Designing a minibinder against a Trichomonas vaginalis NlpC/P60 peptidase

The target was a clan CA, family C40 cysteine peptidase of the NlpC/P60 superfamily, from Trichomonas vaginalis.

Target sequence: MLSFFFAAALSARRRHERREVPNASGSAILNVAKSRIGKQYMSGGTGPDLFDCSGLVLYSHNQCGVYGVPRVAKDQARGGKAGSGAAGDVVYFGNPAHHVGICCGDGSMVHAPRPGKTVCILKIAYMKESYGYRRYY

Starting binder sequence: MTALEVMRQFLEQALRRGRTGESYDSVYLAFLRYAERRGVDADSDVIFATFRRAPRAFKQGSLAALRRFFEREAQ

All structures were predicted, and whether a mutation strengthened, weakened or maintained binding was decided by computation, not measurement.

The first step, L29M/D45G/F48Y, was predicted to destabilize the complex severely. In the starting design, the baseline, L29 on helix 2 lay against target P115. On helix 3, D45 formed a salt bridge with target R114 and touched M127, while F48 rested on target Y41, R114 and P115. Glycine removed the charge and tends to loosen helices, and tyrosine added a hydroxyl that may have been hard to accommodate. The variant had no reliable binding pose, so these explanations remained inferences.

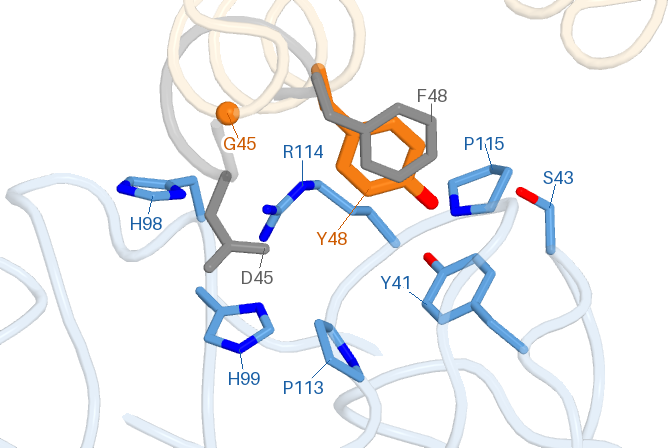
F48Y and D45G overlaid on the baseline pose near target Y41, R114 and P115, with old side chains gray, new ones orange and target residues blue. Dashes in these pictures mark polar contacts in a single prediction; the description keeps to bonds found in a majority of the models.

Y28F/D43S/D45S was computed to be highly unfavorable, and no convincing pose emerged. Binder Y28, on helix 2, had packed against target P115, and the loop residue D43 had formed salt bridges with target R114 and K117. Phenylalanine kept the ring, but the serines stripped away both carboxylates facing this basic patch, a plausible cause of the loss.

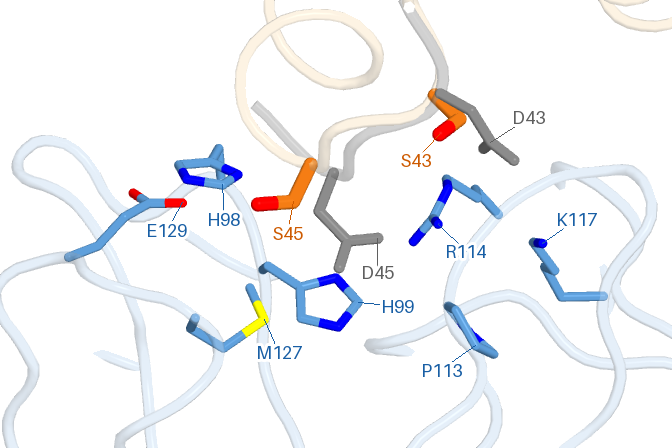
D45S and D43S overlaid on the baseline pose near target R114, K117 and M127.

A large destabilization was also predicted for V46Y/F48L. Binder V46, on helix 3, had touched target E129, where tyrosine may have been too bulky. Leucine at 48 stayed hydrophobic but lacked the flat face that phenylalanine had offered to target Y41, R114 and P115. The model could not place the variant with any certainty.

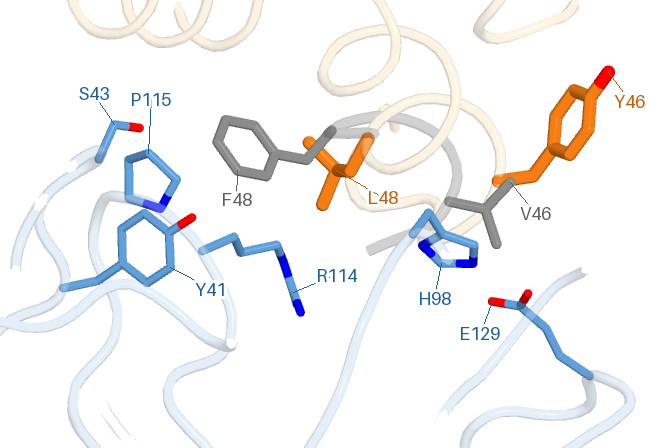
F48L and V46Y overlaid on the baseline pose near target Y41, P115 and E129.

D43E/D45Q was predicted to stabilize the complex and became the baseline. Binder E43 kept the salt bridge to target K117 but lost both the salt bridge and the backbone hydrogen bond to R114. Binder Q45 also gave up a salt bridge to R114, yet it hydrogen-bonded to target H99 and the backbone of P113, packing against both and against M127. Glutamine is longer than aspartate and, unlike it, can donate hydrogen bonds. The new contacts suggested that position 45 supplied the gain, although neither mutation was tested alone.

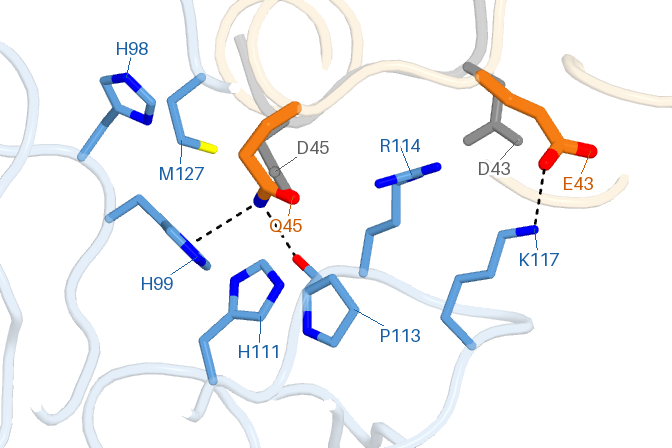
D45Q and D43E with target H99, P113, R114, K117 and M127.

The next step, S44A/Q60R, was computed to be strongly unfavorable and left the pose uncertain. Binder S44, in the loop before helix 3, had only grazed target R114, and Q60, far along that helix, had no lasting contact with the target. The contacts did not explain this result.

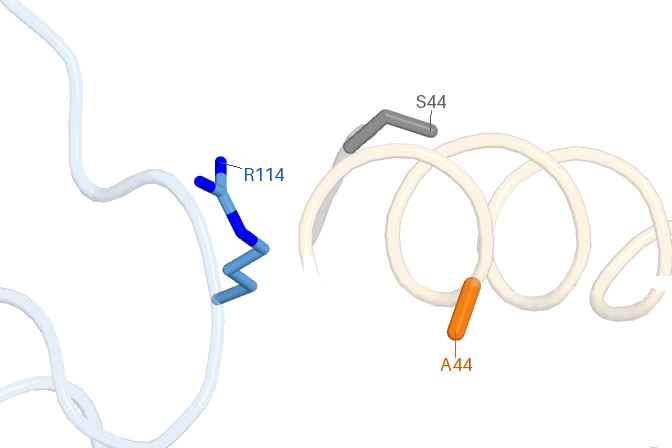
S44A overlaid on the baseline pose beside target R114.

E43R/R52Y was predicted to destabilize the complex greatly, with no dependable pose. Arginine at binder position 43 replaced the partner of target K117 with a like charge, which would be expected to repel it. On helix 3, binder R52 had donated a hydrogen bond to the backbone of target H98, and a rigid tyrosine might not have reached the same spot.

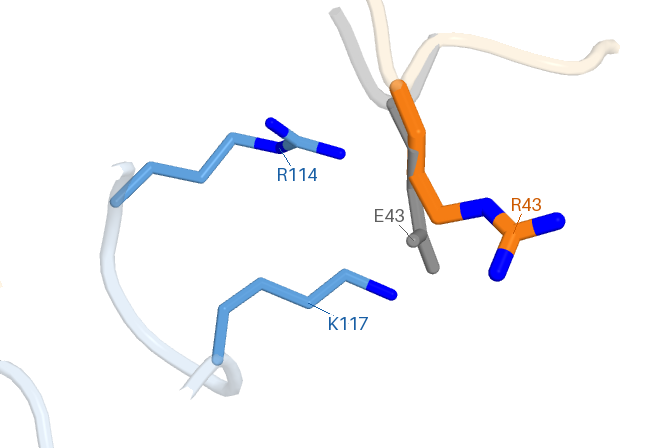
E43R overlaid on the baseline pose near target R114 and K117.

For Q45R/F48M, the computed effect was again very unfavorable, and the binder had no well-defined placement. Arginine brought extra length and a positive charge close to target R114, where binder Q45 had fitted against H99 and P113. Methionine exchanged the ring of binder F48 for a flexible chain. Either could have disturbed the center of the interface.

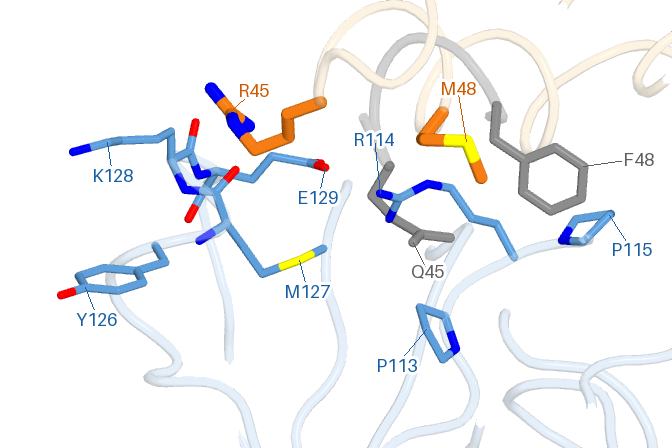
Q45R and F48M overlaid on the baseline pose near target P113, R114, P115 and M127.

D25I/R52W was predicted to be heavily destabilizing. Binder D25, on helix 2, had hydrogen-bonded to both the side chain and backbone of target S43, besides touching P115. An isoleucine side chain cannot make such bonds, and tryptophan was probably a poor substitute for binder R52 at the backbone of target H98. No trustworthy pose was found.

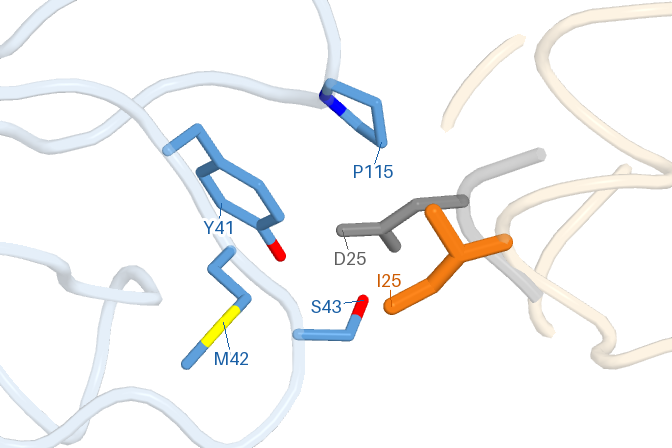
D25I overlaid on the baseline pose near target S43 and P115.

E43R/F48H was computed to be far less favorable than the baseline and gave no settled pose. It again set a positive charge opposite target K117. Histidine preserved a ring at binder position 48, but a smaller, more polar one, presumably less suited to lying against target Y41 and P115.

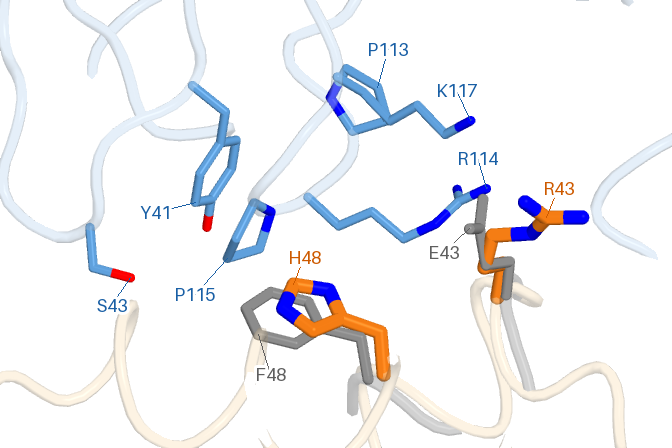
F48H and E43R overlaid on the baseline pose near target Y41, R114, P115 and K117.

With F10E/Y28M/K59P, the complex was predicted to be much less stable, and its arrangement was unresolved. Methionine removed the ring that binder Y28 had laid against target P115. Binder F10 and K59 had no persistent target contacts, but a charge replacing a hydrophobic residue in helix 1, or a proline within helix 3, could have damaged the binder's own fold.

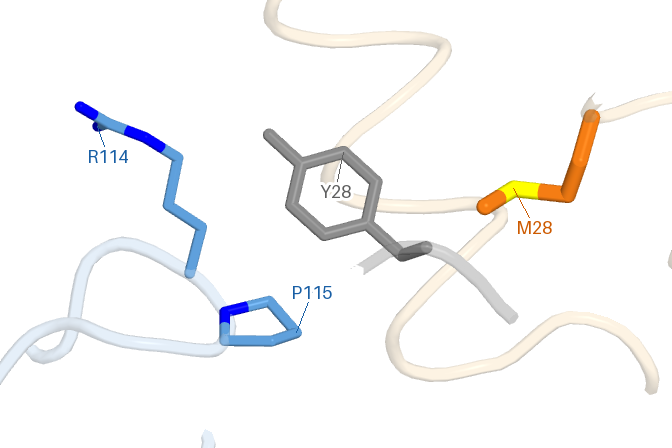
Y28M overlaid on the baseline pose near target R114 and P115.

E43M/R52K was computed to be markedly unfavorable, again without a credible pose. Neutral methionine could not form the salt bridge to target K117. Lysine retained the charge at binder position 52, but it is shorter than arginine and may have missed the backbone of target H98. The pairing left open whether lysine alone would be tolerated.

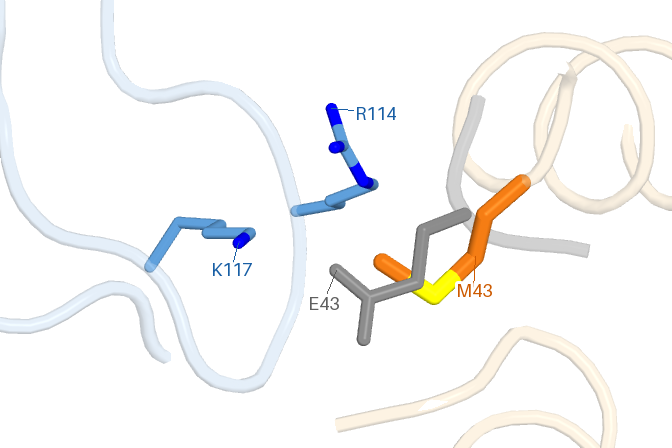
E43M overlaid on the baseline pose near target R114 and K117.

E43L/Q45E was predicted to destabilize the complex substantially. This time the binder adopted a different pose: its L43 packed against target R71, while its E45 touched target P70 and hydrogen-bonded to the backbone of R71. Leucine had removed the charge that paired with target K117, and glutamate lacked the amide donor that suited the backbone of P113. Those losses may have displaced the binder, and the new contacts apparently did not compensate.

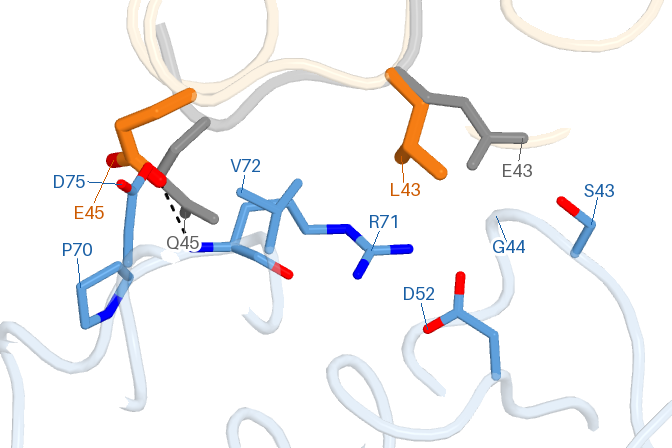
Q45E and E43L near target P70 and R71, with the old binder overlaid on the new pose.

The step S44D/Q45M/R52Y was computed to be very unfavorable and could not be positioned reliably. Methionine roughly matched the size of binder Q45 but could not reproduce its hydrogen bonds to target H99 and P113, and tyrosine again put the bond to target H98 at risk. Binder position 44 had hardly met the target, so the effect of its aspartate was unclear.

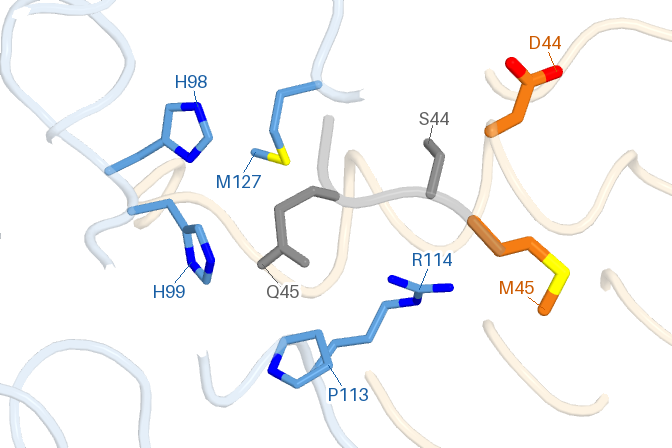
Q45M and S44D overlaid on the baseline pose near target H99, P113 and R114.

E43D/S44D/K59R was predicted to stabilize the complex and was carried forward as the baseline. Restored to aspartate, binder residue 43 regained its salt bridge and backbone hydrogen bond to target R114 while still pairing with K117. Binder D44 only brushed R114, though its charge may have complemented the basic patch, and R59 stayed out of steady contact. Binder Q45 now hydrogen-bonded to target R114 instead of H99, kept its bond to P113 and also packed against H98. The recovered contacts at 43 offered the simplest explanation, but no mutation was isolated.

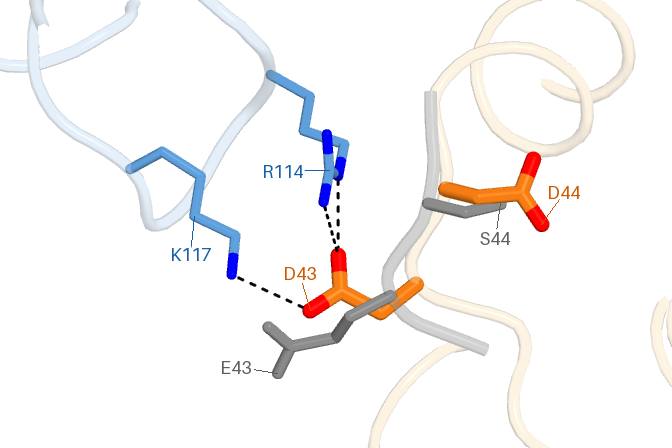
E43D and S44D with target R114 and K117.

A steep loss of stability was predicted for D44E/Q45T/V46N, which had no clear pose. Short, branched threonine probably could not reach target P113 and R114 as binder Q45 had. Asparagine made binder position 46 polar where valine had packed against target E129, while glutamate at 44 kept the charge on a longer side chain.

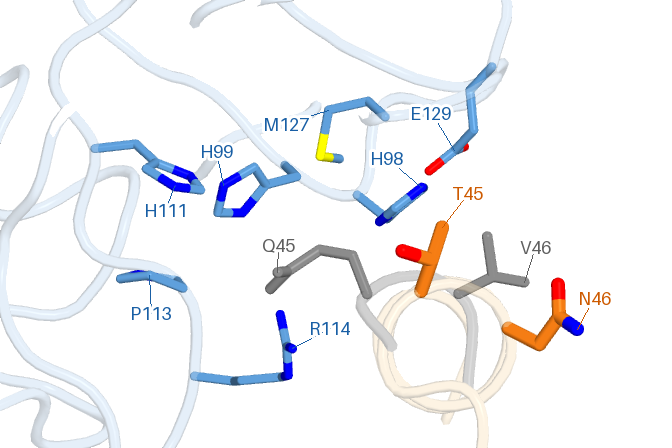
Q45T and V46N overlaid on the baseline pose near target P113, R114 and E129.

Y28I/D44E was computed to be strongly unfavorable, with the binding mode undetermined. Aromatic rings stack well on proline, so isoleucine may have covered target P115 less effectively than binder Y28. Binder D44 had little direct contact to lose, but an effect of glutamate on the loop could not be excluded.

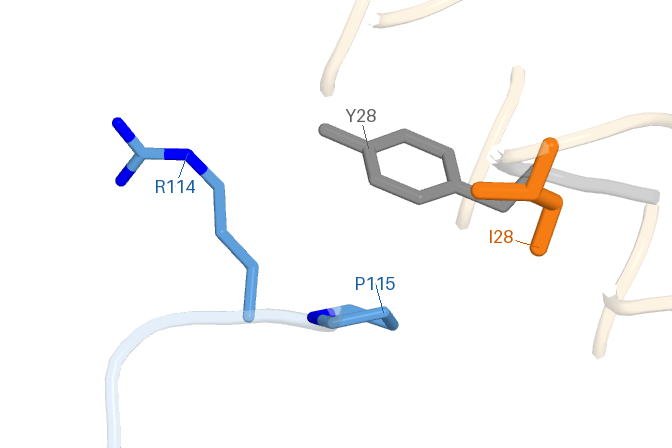
Y28I overlaid on the baseline pose near target R114 and P115.

The best design was therefore the one produced by E43D/S44D/K59R. It differed from the start by S44D/D45Q/K59R, had a confidently modelled interface and was predicted to form a far more stable complex.

Final binder sequence: MTALEVMRQFLEQALRRGRTGESYDSVYLAFLRYAERRGVDADDQVIFATFRRAPRAFRQGSLAALRRFFEREAQ

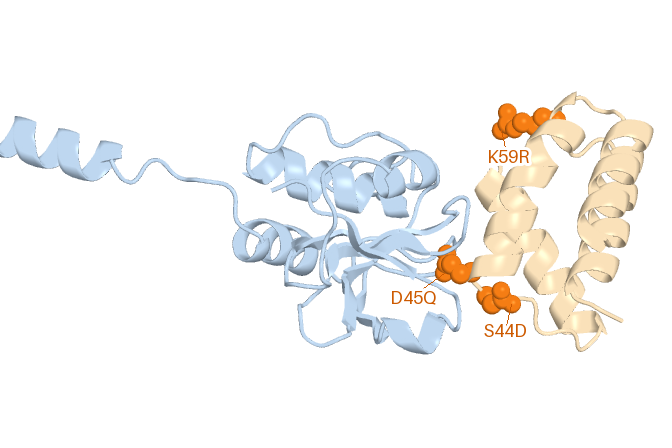
The whole final complex, with the target pale blue, the binder pale orange and the side chains that differ from the start as orange spheres.

The predictions favored a binder built around the target loop from P113 to K117. Binder position 43 called for an acid, with aspartate engaging both target R114 and K117. Position 45 favored glutamine, whose neutral amide bonded to target P113 and R114 while packing against H98, H99 and M127. Binder F48, Y28 and L29 provided aromatic and hydrophobic cover for target P115, with F48 also reaching Y41. Around these, the best design kept D25 bonding to target S43, compact V46 against E129 and small A49 against H98. Binder R52 was never replaced in an improved design, though its bond to H98 was not among the final contacts.

The predictions argued against a neutral or positive residue at binder position 43, other replacements for Q45, substitution of F48, Y28 or D25, and proline in helix 3. Because every step combined mutations, these preferences rested on the chemistry and the recurring patterns, and none was established for a single position alone.